Designing a minibinder against a phage tail protein

Target, a phage tail protein from Oxalobacteraceae (possibly one domain of it): MTQKYKVKVSNTVLVPVQGTLADSDGQAQPFKIVLVCERLAAKQLRTAFNTLNVVDIPQFLTPLIKGWREQDLVLEQDGTPAEFCSEALEALFNIAGIPQLVFNTYNAESAAKAKN

Starting binder, 86 residues: DEEELTEEEEEELEEKLSLLSNFESSFINDADSEFEFEVLEAVVKAYEQFAKETKNPKLRREAKRSIKELKKDVKKLKKEYEKRNQ

The binder lays two helices against a largely helical site. On its first helix, Leu19, Leu20 and Phe23 cover a hydrophobic patch formed by target Leu45, Phe49, Val54, Ile57, Phe60 and Phe103, while Ser26 hydrogen-bonds to target Asn107. On its second, Phe35 meets target Leu40, Ser110 and Ala114.

All structures and binding outcomes here are computed, and none has been tested by experiment. Each design is made from the best one so far, called the template, which at first is the starting binder. Changes always refer to binder residues.

1. Do Lys16Gln, Phe27Gly and Phe35Trp together push predicted affinity up or down? Down. In the template, binder Lys16 rests on target Val55, binder Phe27 on target Asn107 and Ala111, and binder Phe35 beside target Leu40. The variant cannot be placed reliably on the target. Losing one ring or enlarging another could spoil the fit, but the three changes cannot be judged separately.

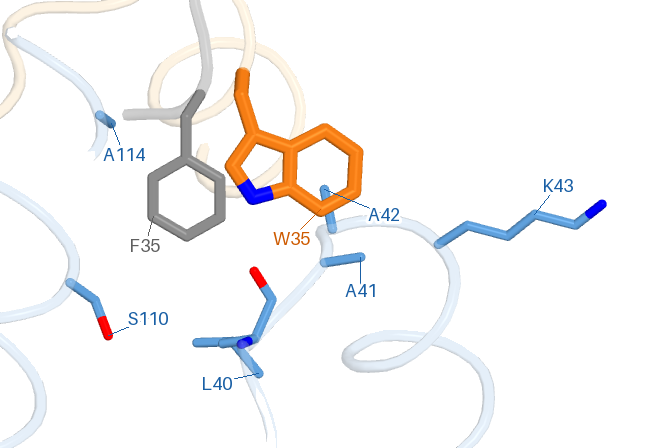
Phe35Trp is overlaid on the template pose near target Leu40, Ser110 and Ala114, with the old side chain gray, the new one orange and target residues blue. Each close-up shows one of several predicted models, with close polar atoms joined by dashes; the text goes by what most predictions agree on, which may be fewer bonds.

2. Does Lys16Ala weaken or strengthen predicted binding? It weakens it. Alanine lacks the long carbon chain that lysine lays against target Val55. That contact may matter in this template, although the variant's own contacts are uncertain.

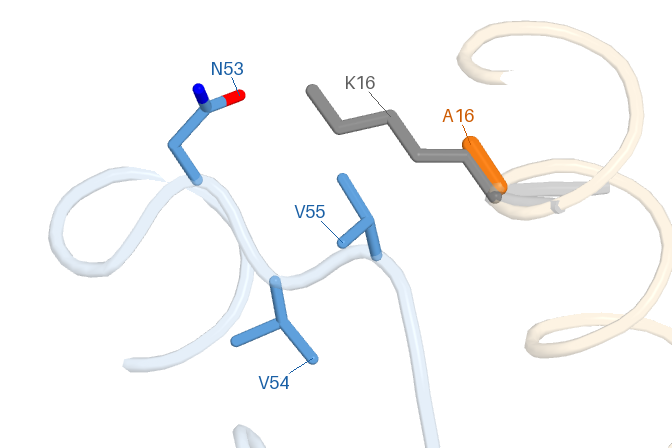
Lys16Ala is overlaid on the template pose beside target Asn53, Val54 and Val55.

3. Is Phe27Arg expected to weaken binding? Yes, it is. A flat ring against target Asn107 and Ala111 gives way to a flexible, charged side chain. No dependable bound arrangement emerges, perhaps because arginine covers this uncharged spot poorly.

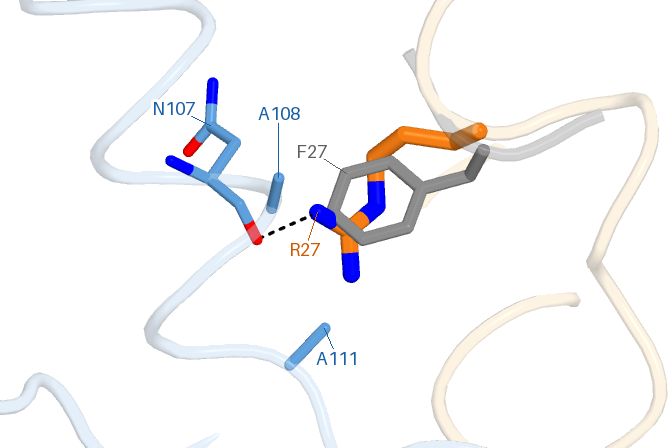
Phe27Arg is shown with target Asn107, Ala108 and Ala111.

4. If Lys16Ser is made, does modelled binding suffer? Yes, it suffers. Serine, like alanine, is short and may fail to replace lysine's contact with target Val55. With the variant's position unsettled, this remains an inference.

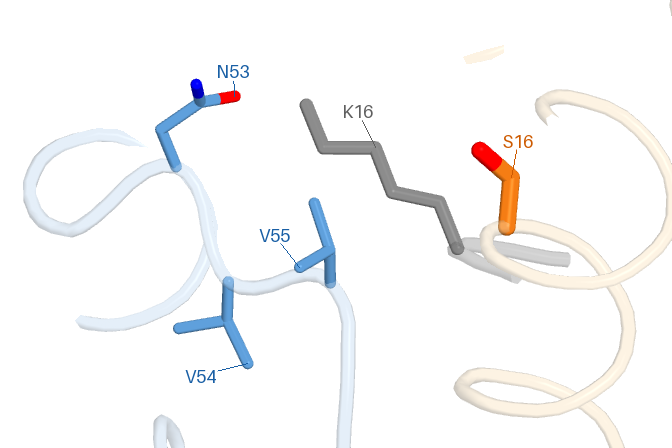
Lys16Ser is overlaid on the template pose near target Val54 and Val55.

5. How does Phe23Tyr compare with the template in predicted affinity? It falls short. The original ring sits among target Leu45, Phe49, Phe60 and Phe103. A hydroxyl is probably costly to bury in such oily surroundings, though there is no trustworthy model of where it goes.

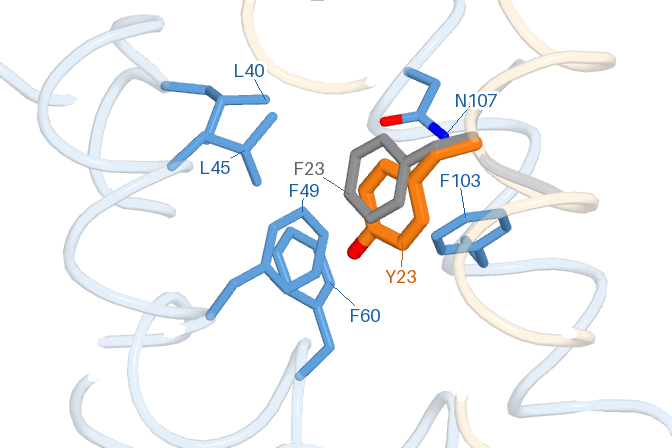
Phe23Tyr is overlaid on the template pose among target Leu45, Phe49, Phe60 and Phe103.

6. Is predicted binding gained or reduced with Glu36Leu? Reduced. The glutamate, on the second helix, touches target Ala111. Leucine might seem a natural partner for alanine, but the variant has no clear placement, and that contact alone does not explain the loss.

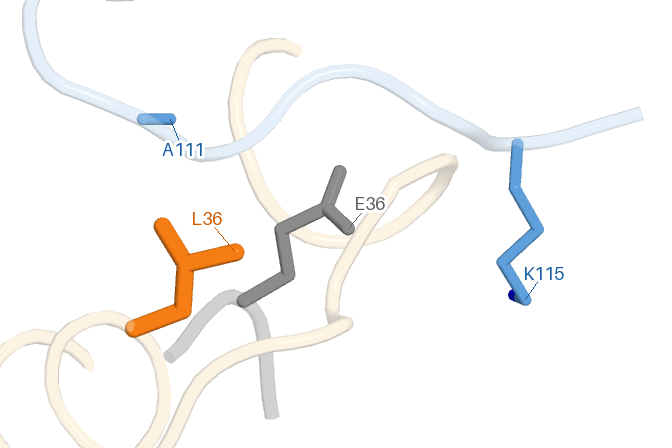
Glu36Leu is shown beside target Ala111 and Lys115.

7. Would you expect Leu19Val to move computed affinity up or down? It goes down. Leucine nestles against target Val54 and Ile57. The new contacts are uncertain, but valine is shorter and less suited to a helix, and either property could hurt.

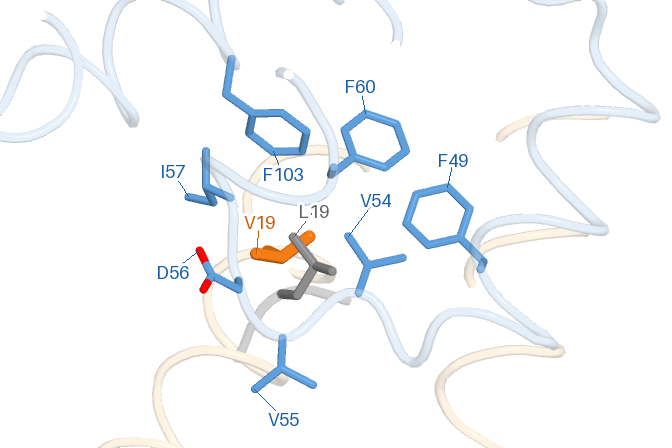
Leu19Val is shown with target Val54, Ile57 and Phe60.

8. Do Glu12Arg, Ser26Gly and Phe27Trp weaken or strengthen modelled binding? They weaken it. In the template, binder Glu12 touches target Val55, while binder Ser26 and Phe27 meet target Asn107. Glycine removes the serine hydroxyl and may loosen the helix, while tryptophan adds bulk next door. The complex is poorly defined, and no single change can be blamed.

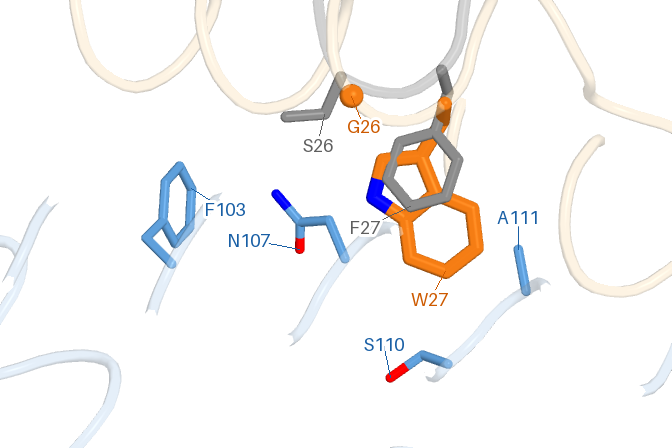
Phe27Trp and Ser26Gly are shown near target Phe103, Asn107 and Ala111.

9. Does Glu36Lys weaken predicted binding? Yes. Reversing the charge beside target Ala111 leaves the binder's placement in doubt. Since leucine also loses here, the negative charge may be useful, although the template shows no salt bridge from it to the target.

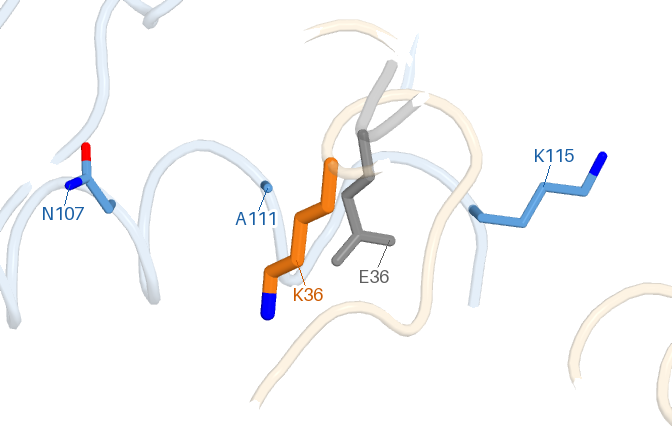
Glu36Lys is shown with target Asn107, Ala111 and Lys115.

10. With Leu19Met, would binding be expected to suffer? Yes, it would. Methionine stays hydrophobic but is unbranched and more flexible. No reliable complex is available, yet together with the valine result this suggests that shape matters against target Val54 and Ile57.

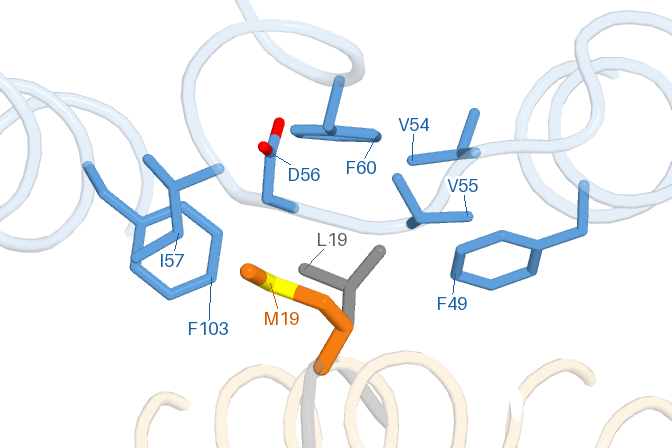
Leu19Met is overlaid on the template pose near target Val54 and Ile57.

11. How does the predicted affinity of Phe35Tyr compare with the template's? It is far higher. The ring keeps target Ser110 and Ala114 and now also reaches target Arg39, Ala41, Ala42 and Ala111. Packing against target Leu40 becomes a hydrogen bond to its backbone, so the hydroxyl plausibly helps seat the ring against this loop. Elsewhere, binder Val39 gains target Ala42, and binder Glu15 replaces Glu12 against target Val55. This design becomes the template.

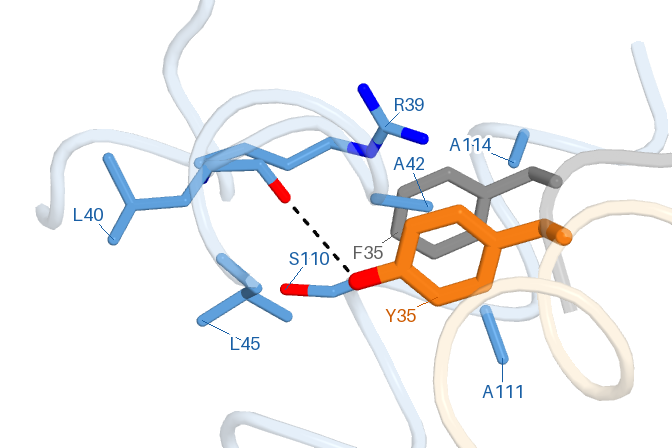
Phe35Tyr is shown among target Arg39, Leu40, Ala42, Ser110 and Ala114.

12. Is modelled binding gained or reduced with Glu15Lys, Ala46Gly and Gln49Thr? Gained. Binder Lys15 still touches target Val55 but no longer puts a negative charge near target Asp56. Binder Thr49 hydrogen-bonds to the backbone of target Phe49 and Asn50, where glutamine had no lasting contact. Binder Gly46 only grazes target Phe49, on which alanine rested. Less repulsion and new hydrogen bonds may outweigh the lost packing, but no change is isolated. All three enter the template.

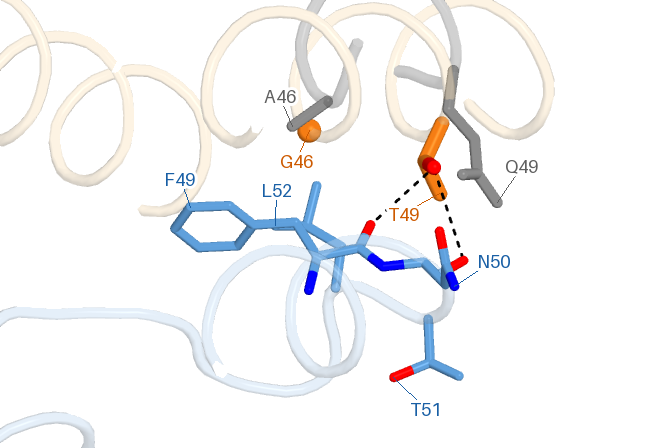
Gln49Thr and Ala46Gly are shown with target Phe49, Asn50 and Leu52.

13. Do Leu19Val, Asn22Asp, Asp32Glu and Ala42Pro push predicted affinity up or down? Far down. In the template, binder Asn22 hydrogen-bonds to target Gln100, binder Asp32 forms a salt bridge with target Lys115, and binder Ala42 lies against target Leu45, Arg46 and Phe49. The variant has no credible placement. Proline may disrupt the second helix, and Leu19Val has already lost alone, but the blame cannot be divided.

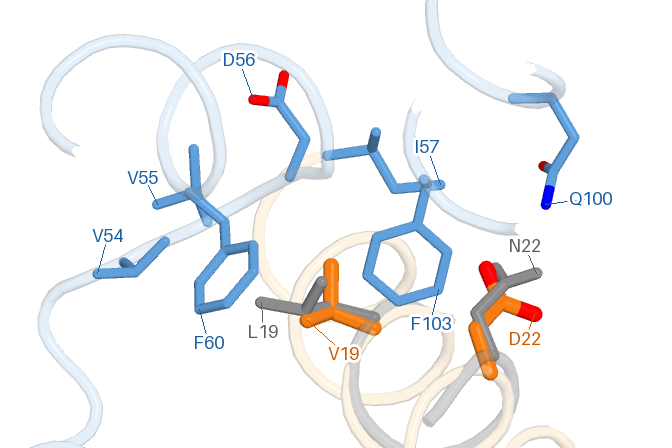
Leu19Val and Asn22Asp are overlaid on the template pose near target Ile57, Gln100 and Phe103.

14. Does Leu19Phe weaken or strengthen computed binding? It weakens it. The ring keeps leucine's partners and adds target Phe49, Phe60 and Phe103. However, binder Lys16 loses its backbone hydrogen bond with target Val55, and binder Thr49 loses its bond to target Phe49 and its packing on target Asn50. The extra bulk may shift the binder enough to cost contacts elsewhere.

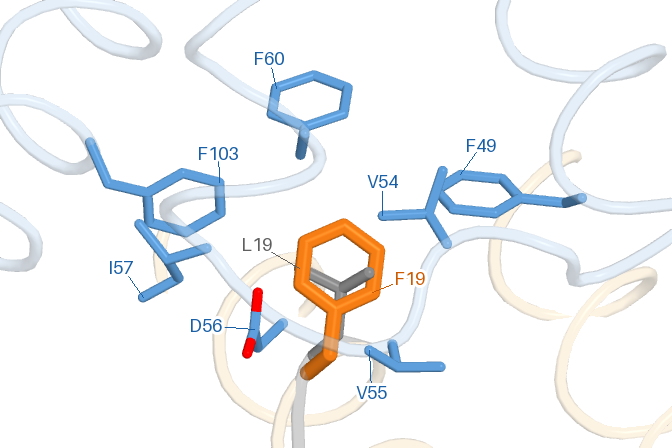
Leu19Phe is shown among target Phe49, Val54, Ile57, Phe60 and Phe103.

15. If Glu12Asp, Phe23Tyr and Tyr35Phe are made, does predicted binding suffer? Yes, severely. Binder Asp12 keeps target Val55, and binder Tyr23 gains a hydrogen bond to target Asn107. But binder position 35 loses its bond to the target Leu40 backbone and touches only target Ala41 and Ala114. The earlier single changes suggest that both aromatic swaps contribute to the loss.

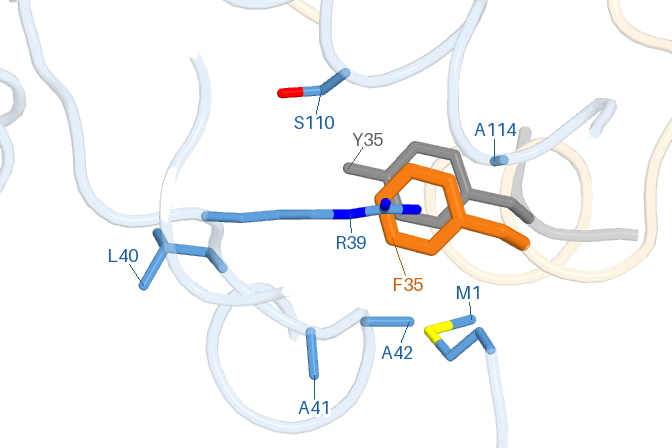
Tyr35Phe is shown with target Leu40, Ala41 and Ala114.

16. Is Glu12Phe predicted to weaken binding? Yes. The ring keeps target Val55 and adds target Leu52, but binder Leu20 loses that same leucine. Binder Ala42 also parts from target Leu45, and binder Lys45 from target Asn50, while other contacts form. This mixed exchange does not clearly explain the result.

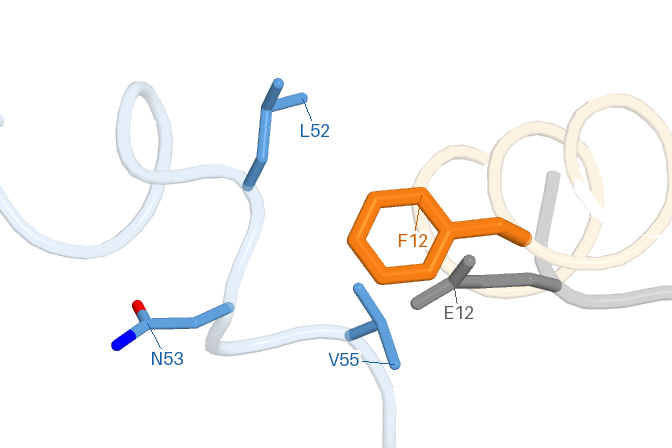
Glu12Phe is shown beside target Leu52, Asn53 and Val55.

17. How does a design with Asp1Asn, Lys16Ala, Ser33Thr and Lys45Glu compare in predicted affinity? It outperforms the template. Where lysine simply touched target Asn50, binder Glu45 hydrogen-bonds to it and forms a salt bridge with target Arg46. Binder Thr33 keeps serine's contact with target Lys115, and binder position 1 still has no steady partner. Binder Ala16 gives up hydrogen bonds to target Leu52 and Val55, while binder Leu19 gains target Phe60 and Phe103. The new charge pair may offset Lys16Ala, which lost alone in the starting binder, but its effect is not isolated. All four changes are kept.

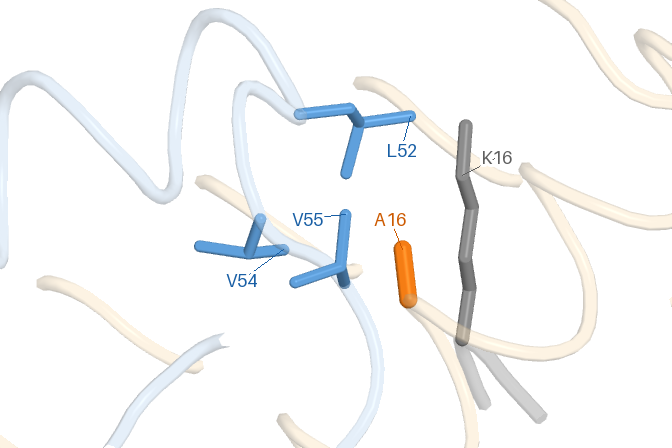
Lys16Ala is shown with target Leu52, Val54 and Val55.

Design 17 is the best overall, with a confidently modelled interface and far better predicted binding than the start. It carries Asp1Asn, Glu15Lys, Lys16Ala, Ser33Thr, Phe35Tyr, Lys45Glu, Ala46Gly and Gln49Thr.

Final sequence: NEEELTEEEEEELEKALSLLSNFESSFINDADTEYEFEVLEAVVEGYETFAKETKNPKLRREAKRSIKELKKDVKKLKKEYEKRNQ

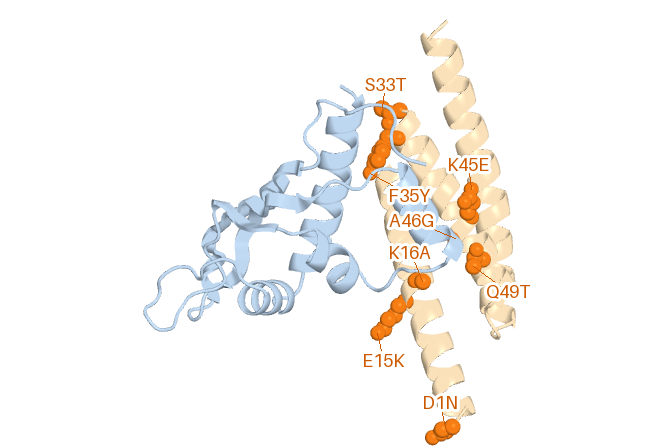
The whole final complex shows the target in pale blue and the binder in pale orange, with side chains that differ from the start as orange spheres.

On the binder's first helix, the predictions favor Leu19 and Phe23 against the target's hydrophobic patch, with Phe27 alongside. Binder Asn22 and Ser26 border this core with hydrogen bonds to target Gln100 and Asn107.

On the second helix, the clearest preference is tyrosine at binder position 35, between the target's Arg39 loop and the helix bearing Ser110 and Ala114. Its broad packing persists in the final model, though its hydrogen bond does not. Glutamate is preferred at binder position 36. Grouped changes give more tentative support to an acid at binder position 45 facing target Arg46, threonine at binder position 49 beside the target Asn50 backbone, and, back on the first helix, no acid at position 15 near target Asp56.

The predictions argue against reshaping binder Leu19, adding a hydroxyl to Phe23, putting arginine at 27 or phenylalanine at 12, shortening Lys16 on its own and, less certainly, placing proline in the second helix. Extra contacts at one position are no guarantee of a better predicted interface.